# Substitutions in a minibinder against a bacterial glyoxalase/bleomycin resistance protein/dioxygenase

Target sequence: MAETIRVGSLRGIMMRGPGITSTLPFYEDMWGLSLVHKEDGIALLRGTGEEPFLYGLKDGPVFGIEYVHFAMPDRASMDALYRQVIARGGIALAEPGSFDDYAGGYGFEMLDPDNRRLRFRTEALTHDEEPEWAKPRKVSHVVLNTPDMDGVQEFYTHVLGFRVSDYSADQMVFLRCNSDHHSIALVRGNYASVNHVAFEMPSIDEFMRGIGRMKQKGHVPTWGPGRHGPGNNPFAYFVSPSGFVIEFTSELQQIDETTHEAQVWPRDKPEAMDRWMTAGPPTPAQRAVMQGRPDPGFPELAPARSKI

Starting binder, 64 residues: MDYTEEEKEFARRALRKIKAAVGDDKNSLQAFDLAVSEGLVDGFTEAQAEVVDYTAFYHGDIDA

The two are predicted to dock like this:
């Protein structure tokens, strides 16, 4: 059989909701992102790296994910991913083609099993890096709640070529598409929704300064600071003005494919949940915030599902 | 955490009742978090809620 094509990397995410573009000042003035594009009902925000944007805001009637944004290195790999998606029973919304939006480039969209839109882009607009101390560089990972963690895991691995990096008990799986320990993680939840979106700070000092900046503006972490066992990354979670959870992180483990073996991290050892023991395990209230609102995705775009 | 065997057994019984109320297809943590959001455990003391939360979060499926 042909080699499994892997998604190249995570670019970011577009969020939607009633009046969500009115929250733009929070992301610019507190979170440390920069506006690169604004049009009727849409705002796109970059970090300090080359990505065209990390986080998008789109006005609409329902809070949720508009799309999760991925990269492929070139058109040949994009077309190969598309063919794999079709061959392995994925639901593509159209054949690969040119995008007309701010970032441009070439690619396609599909639905995941929870009817979330996934957008794959190559040849995107790029920026020169603009290093600024204590501002996010990139989106590190997106964490998704799902009532069918096993099925969504099968989709990401079989259809999109992700690999399992680790598990947290029977509640989470961490999925990689490159050397980052995870770009996607799945949480066994009661319904589909975004759990949180993590932004990489370039260093632990800048991670801590970002927390300090938020505190100076009246915001403290809903959970954190702490250091996760799986992925070994510092974390601090905040509730955005729209209720979505966002995270500062740093130092995410880099996987060596020749040596890494997935493990199941136990939850009966509190230090596995938080290596610093500064945050501890999440409380029920903190877990409820991360479960968030039900997010039905785009079921209207799905044809009748069939086994192929 | 220094829960007694009596406290642990209370938590296991509570989680079984919660799963029966919210759906047997849910694991203990899913069931407990849903029960909290729906007010089904509002009658628990703080100590009871704490041991049930600990059991659901740390020990996973209590029926295994």
């Amino acid at each position: 059989m042909a080699e499994t094509i892997r998604v190249g990397s995570l670019r970011g995410i577009m969020m939607r909701g009633p009046g969500i573009t009115s929250t733009l000042p929070f992301y610019e003035d507190m979170w440390g992102l920069s506006l690169v594009h604004k049009e009727d009902g849409i705002a796109l925000l970059r970090g300090t790296g080359e990505e065209p944007f990390l986080y998008g805001l789109k006005d609409g009637p329902v809070f949720g994910i508009e799309y999760v944004h991925f990269a492929m290195p070139d058109r040949a790999s994009m077309d190969a991913l598309y063919r794999q998606v079709i061959a392995r029973g994925g639901i593509a919304l159209a054949e690969p083609g040119s995008f007309d939006d701010y970032a441009g480039g070439y690619g396609f969209e599909m639905l995941d099993p929870d009817n979330r839109r996934l957008r794959f882009r190559t040849e995107a607009l790029t920026h020169d890096e603009e290093p600024e101390w204590a501002k996010p560089r990139k989106v590190s990972h997106v964490v998704l709640n799902t009532p069918d963690m096993d099925g969504v895991q099968e989709f990401y691995t079989h259809v999109l070529g992700f690999r399992v990096s680790d598990y947290s008990a029977d509640q989470m799986v961490f999925l990689r598409c490159n050397s980052d320990h995870h770009s996607i993680a799945l949480v066994r939840g009661n319904y589909a929704s975004v759990n949180h979106v993590a932004f990489e700070m370039p260093s632990i000092d800048e991670f801590m300064r970002g927390i300090g900046r938020m505190k100076q503006k009246g915001h403290v972490p809903t959970w954190g600071p702490g250091r996760h066992g799986p992925g070994n990354n510092p974390f601090a979670y905040f509730v955005s003005p729209s209720g979505f959870v966002i995270e500062f992180t740093s130092e995410l483990q880099q996987i060596d494919e020749t040596t890494h073996e997935a493990q199941v991290w136990p939850r009966d050892k509190p230090e596995a949940m938080d290596r610093w023991m500064t945050a501890g395990p999440p409380t029920p209230a903190q877990r409820a915030v991360m479960q968030g609102r039900p997010d039905p995705g785009f079921p209207e775009l799905a044809p009748a599902r069939s086994k192929i | 955490m220094d829960y007694t065997e009596e406290e642990k057994e209370f938590a296991r019984r509570a989680l079984r009742k919660i799963k029966a109320a919210v759906g047997d297809d849910k694991n203990s943590l899913q069931a407990f978090d849903l029960a909290v959001s729906e007010g089904l455990v509002d009658g628990f003391t703080e100590a009871q809620a704490e041991v049930v939360d600990y059991t659901a979060f740390y020990h996973g499926d209590i029926d295994a």

The site combines the target's strand residues Gln171 and Arg188, loops around Asn190, Arg267 and Pro281, and helical residues including Pro270, Met273, Pro284 and Arg287. The binder meets it with helix 2, the preceding loop and helix 3.

All structures and binding changes here are computed, and none has been checked by experiment. Each variant is compared with the template, the best design so far. Substituted residues always belong to the binder, and the partners they touch to the target.

## 1. Lys26→Glu and Gln30→Lys

Loop residue Lys26 hydrogen-bonds to Asn190. Gln30, in helix 2, lies against Arg188 and makes backbone-mediated hydrogen bonds with Gly189 and Asn190. Computed binding drops sharply, and no reliable pose emerges. Lysine beside the target's Arg188 may be repelled, though either substitution could be responsible.

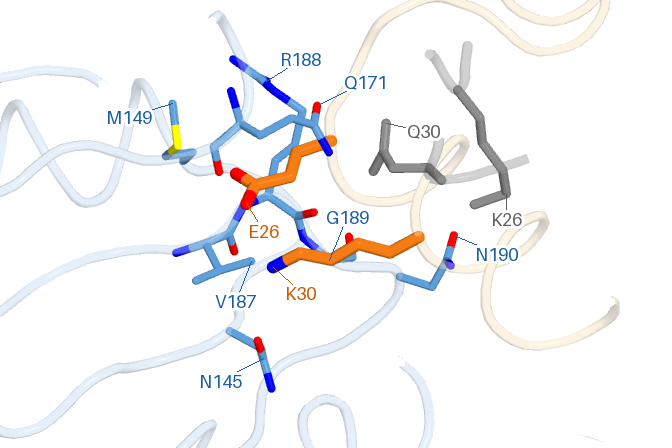
Lys26→Glu and Gln30→Lys overlaid on the template's pose near the target's Arg188 and Asn190, with old side chains gray, new ones orange and target residues blue. Throughout, dashed lines are the polar contacts of just the one model drawn; some don't hold up in repeat predictions, and the text doesn't count them.

## 2. Leu29→Glu and Leu34→Ser

In helix 2, Leu29 rests against Gln171 and Arg287, and Leu34 against Asn190. The variant scores below the template. Its placement is uncertain, but serine would offer Asn190 much less packing surface.

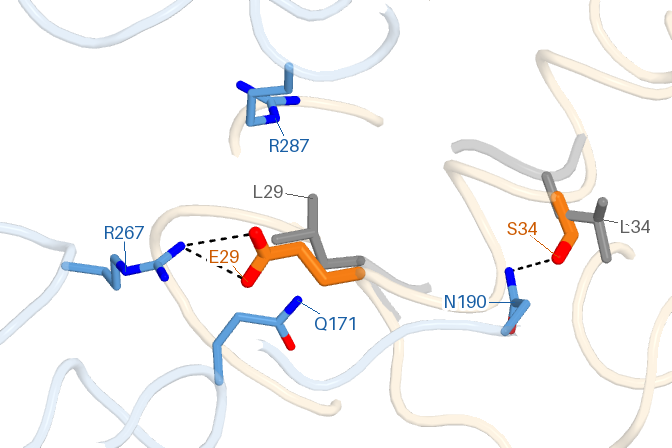
Leu29→Glu and Leu34→Ser with the target's Gln171, Asn190, Arg267 and Arg287.

## 3. Lys26→Pro and Leu34→Phe

Both original residues touch Asn190, lysine by a hydrogen bond and leucine by packing. Computed binding goes far down, leaving no trustworthy pose. Proline cannot donate that bond, and an aromatic ring may fit poorly in leucine's place.

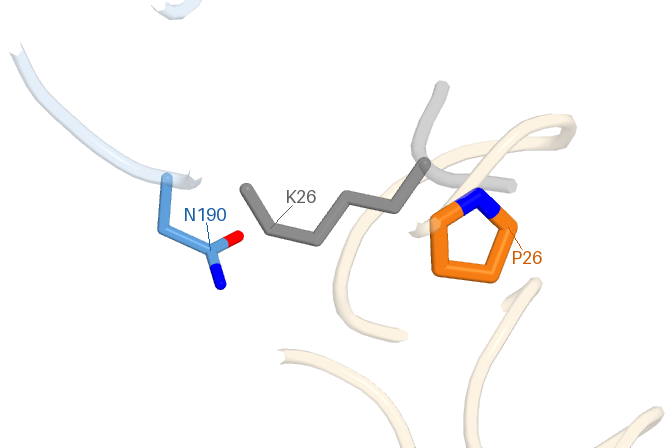
Lys26→Pro overlaid on the template's pose beside the target's Asn190.

## 4. Leu29→Phe and Tyr58→Phe

Leu29 contacts Gln171 and Arg287, while Tyr58, in helix 3, lies against Arg267, Asp268 and Pro270. The pair scores below the template. With the pose unresolved, added bulk at 29 and the missing hydroxyl at 58 are both plausible causes.

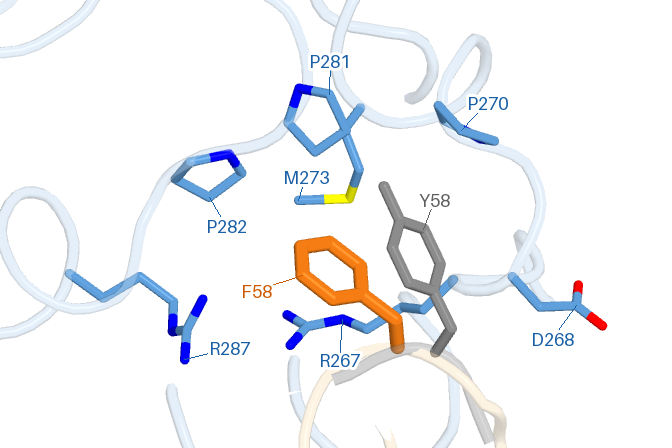
Tyr58→Phe near the target's Arg267, Asp268 and Pro270.

## 5. Phe32→Tyr and Tyr58→Trp

Phe32, in helix 2, sits on Pro284, and Tyr58 on the stretch from Arg267 to Pro270. Computed binding goes down, with no dependable model of the complex. Both side chains grow, so these ring positions may have little room to spare.

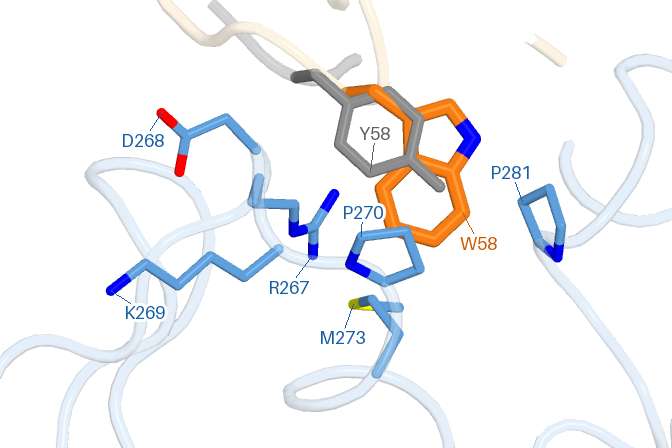
Tyr58→Trp near the target's Arg267, Pro270 and Met273.

## 6. Asn27→Glu and Leu29→Asp

Loop residue Asn27 hydrogen-bonds to Gln171, which Leu29 also touches, along with Arg287. This variant scores far below the template and cannot be placed reliably. Two new carboxylates near the target's Asp170 could be unfavorable, as could losing the asparagine's bond.

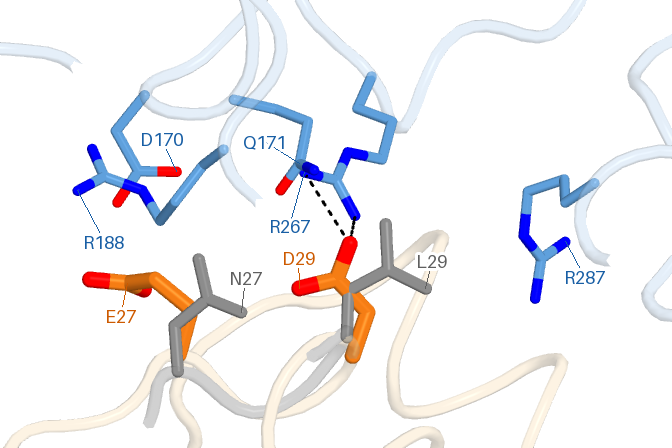
Asn27→Glu and Leu29→Asp with the target's Asp170, Gln171 and Arg287.

## 7. Gln30→Glu and His59→Phe

Gln30 engages Arg188, Gly189 and Asn190, whereas His59, in helix 3, has no lasting partner. Computed binding falls steeply, and the pose is uncertain. Glutamate keeps glutamine's shape but cannot donate a side-chain hydrogen bond, which the target's Gly189 backbone may need.

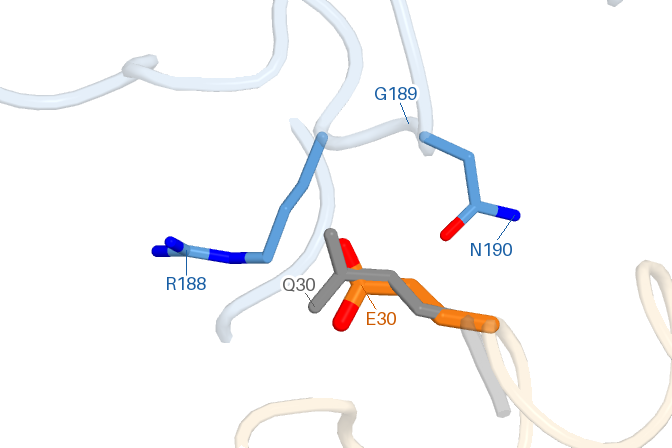
Gln30→Glu beside the target's Arg188, Gly189 and Asn190.

## 8. Ser37→Asp and Phe57→Trp

Ser37, in helix 2, makes no persistent contact. Phe57, in helix 3, nestles among Arg267, Met273, Pro281 and Pro282. The variant scores below the template. No firm pose is available, but the larger indole may not suit that pocket.

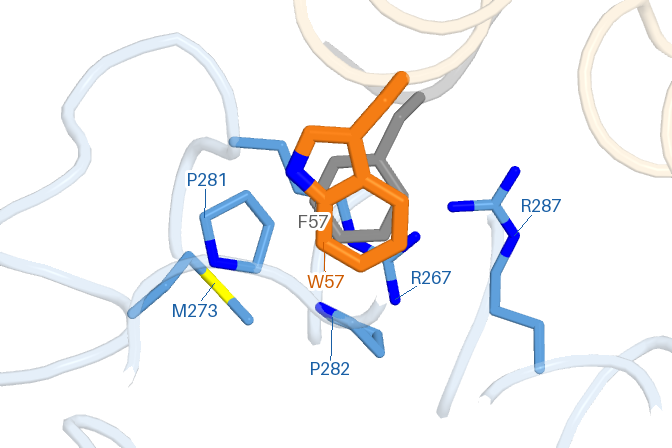
Phe57→Trp among the target's Arg267, Met273, Pro281 and Pro282.

## 9. Leu29→Asp and Asp53→Asn

Leu29 lies against Gln171 and Arg287. Asp53, in helix 3, touches Pro284 and forms a salt bridge with Arg287. Computed binding goes up substantially, and this variant becomes the template.

Asp29 keeps the Gln171 contact, forms salt bridges with Arg267 and Arg287, and adds a backbone hydrogen bond with the latter. Asn53 stays on Pro284 and hydrogen-bonds to Arg287 and the backbone of Pro282. The binder's Tyr54 now reaches Pro281, while its Lys26 lets go of Asn190.

The charge seems better placed at 29, where it serves both arginines, and an amide at 53 can donate to a backbone carbonyl as aspartate cannot. Asp29 also appeared in variant 6, so its effect probably depends on the accompanying substitution.

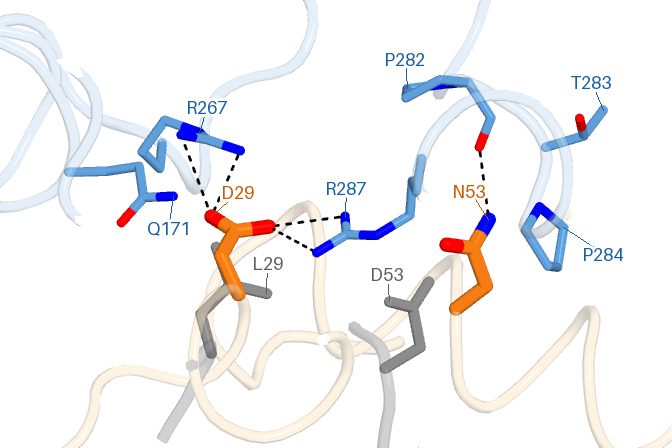
Leu29→Asp and Asp53→Asn with the target's Arg267, Pro282, Pro284 and Arg287.

## 10. Phe57→Gly and His59→Phe

In this template, Phe57 touches Trp223 as well as Arg267, Met273, Pro281 and Pro282, and His59 leans on Arg267. The result scores far below the template, without a credible pose. Glycine would empty the pocket and could loosen helix 3, although Phe59 was also present in variant 7's large drop.

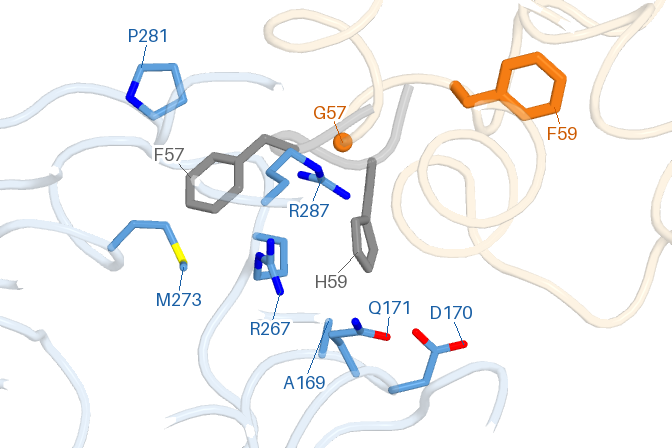
Phe57→Gly and His59→Phe overlaid on the template's pose near the target's Arg267, Met273 and Pro281.

## 11. Ala49→Ile and Ala64→Leu

Ala49, in helix 3, only grazes Pro284, and the terminal Ala64 touches Pro270. The variant scores above the template and replaces it.

Ile49 sits against Pro284, while Leu64 has no stable partner. The binder's Tyr58 gains a backbone-to-backbone hydrogen bond with Asp268, which its Ile62 also contacts. Asn53 loses its bond to the target's Arg287, and the binder's Asp61 approaches the like-charged Asp170. Fuller nonpolar cover of the proline is the likeliest benefit, but neither substitution is tested alone.

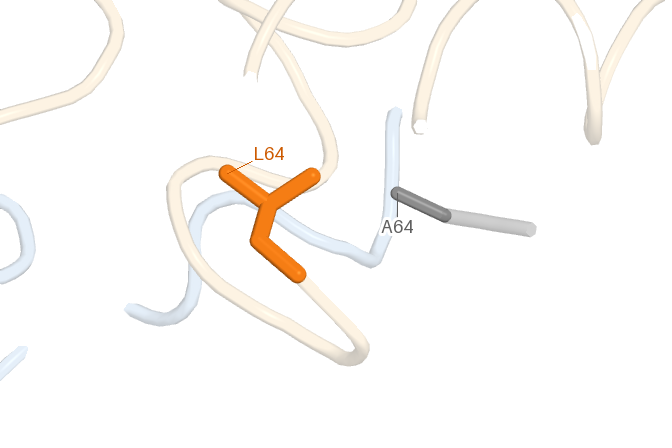
Ala64→Leu, with the old binder overlaid on the new pose and no target residue near enough to draw.

## 12. Leu34→Thr and Ser37→Asp

Leu34 rests on Asn190, and Ser37 still has no regular partner. Computed binding goes down. Thr34 hydrogen-bonds to Asn190, but the binder's Gln30 loses its backbone bond to that residue, and Asp37 finds no contact. The new bond apparently does not repay what is lost.

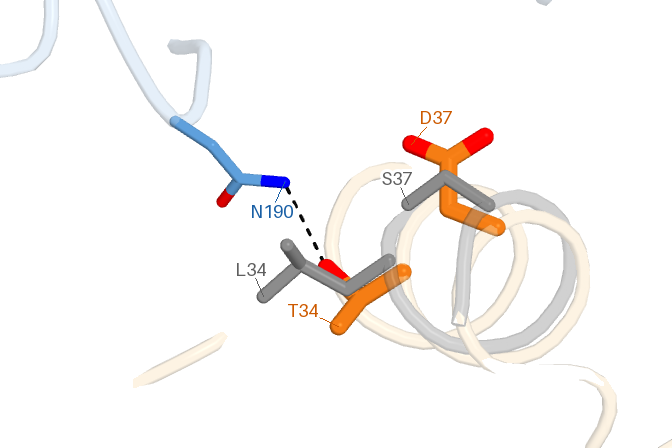
Leu34→Thr and Ser37→Asp with the target's Asn190.

## 13. Leu34→Thr and Phe57→Trp

Leu34 covers Asn190, and Phe57 occupies the pocket that includes Trp223 and Met273. This combination scores below the template. Here Thr34 makes no steady contact. Trp57 keeps the backbone bond to Arg267 and both prolines, but leaves Trp223 and Met273 and touches Arg287. The binder's Asn27 and Asp29 both lose Gln171, suggesting a shift that reaches helix 2.

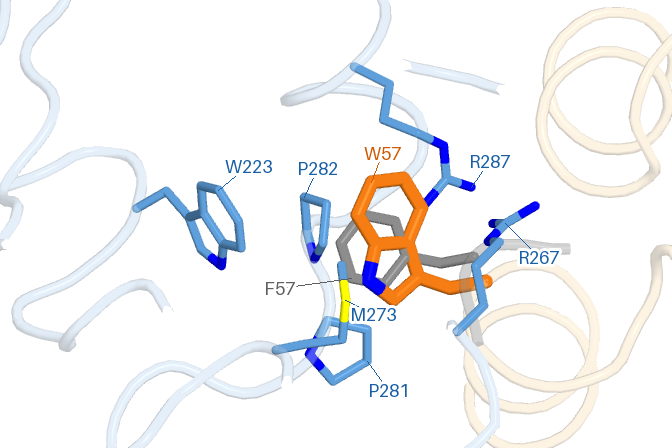
Phe57→Trp with the target's Trp223, Met273, Pro281 and Arg287.

## 14. Phe32→Tyr and Leu34→Val

Phe32 now spans Pro284 and Arg287, and Leu34 touches Asn190. Computed binding declines. Tyr32 retains only Pro284, Val34 loses its partner, and the binder's Asp29 gives up its salt bridge and backbone bond with Arg287. The added hydroxyl may disturb that arginine, while valine may be too short.

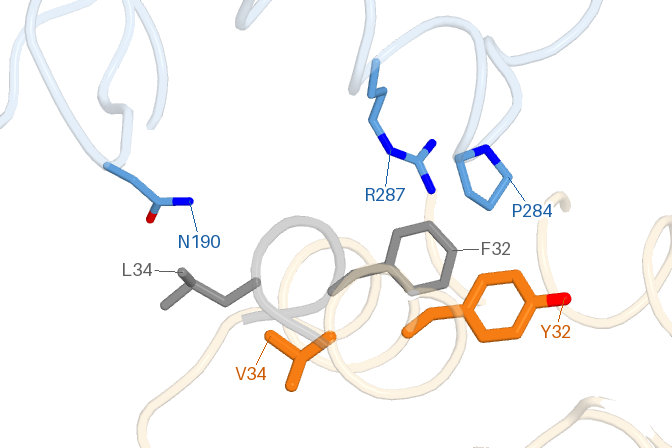
Phe32→Tyr and Leu34→Val with the target's Asn190, Pro284 and Arg287.

## 15. Asp33→Leu and His59→Gly

Asp33, in helix 2, forms a salt bridge with Arg287, and His59 just brushes Asp268. The variant scores far below the template. Leu33 lies against Arg287 and Gln291, Gly59 has no partner, and the binder's Asp29 loses its backbone bond with Arg287. Nonpolar contact probably cannot replace the ion pair, and glycine may also weaken helix 3.

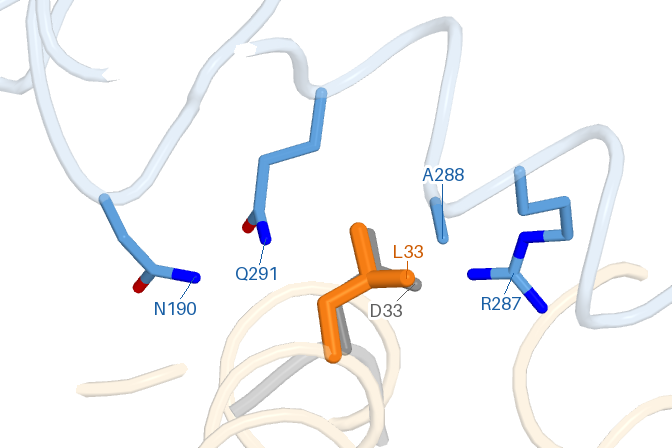
Asp33→Leu with the target's Arg287 and Gln291.

## 16. Phe32→Thr and Tyr58→Ile

Phe32 covers Pro284 and Arg287. Tyr58 contacts Pro270, Met273 and Pro281, and its backbone bonds to that of Asp268. Computed binding goes down heavily, and no convincing pose remains. Smaller, β-branched side chains would likely cover the prolines less well and suit the helices poorly.

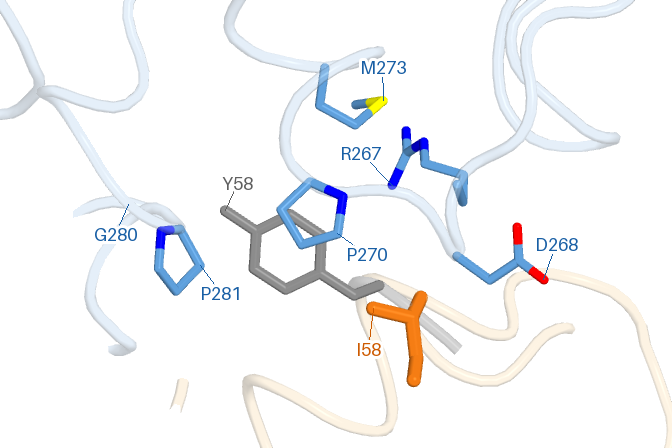
Tyr58→Ile overlaid on the template's pose near the target's Pro270, Met273 and Pro281.

## The resulting design

Variant 11 is the best overall, carrying Leu29→Asp, Ala49→Ile, Asp53→Asn and Ala64→Leu. It scores far above the starting binder, and its interface is predicted with confidence.

Final sequence: MDYTEEEKEFARRALRKIKAAVGDDKNSDQAFDLAVSEGLVDGFTEAQIEVVNYTAFYHGDIDL

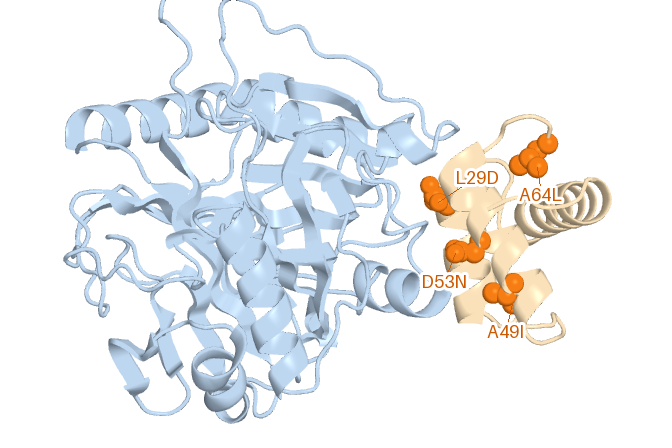
The whole final complex, with the target pale blue, the binder pale orange and side chains that differ from the start as orange spheres.

## What this target wants

Substitutions came in pairs, so preferences at single positions are inferences. The predictions favor aspartates at binder positions 29 and 33, facing the target's Arg287, with Asp29 also reaching Arg267. They favor neutral amides at 27, 30 and 53, which hydrogen-bond to the target's Gln171 and the backbones of Gly189 and Pro282, respectively.

The target's prolines appear to want well-fitted nonpolar cover: binder Phe32 and Ile49 on Pro284, Phe57 on Pro281 and Pro282, and Tyr58 on Pro270. Leucine remains the preferred residue at 34, against the target's Asn190.

The predictions argue against a charge at 27 or 30, removing the acid at 33, resizing the rings at 32, 57 and 58, and putting glycine in helix 3.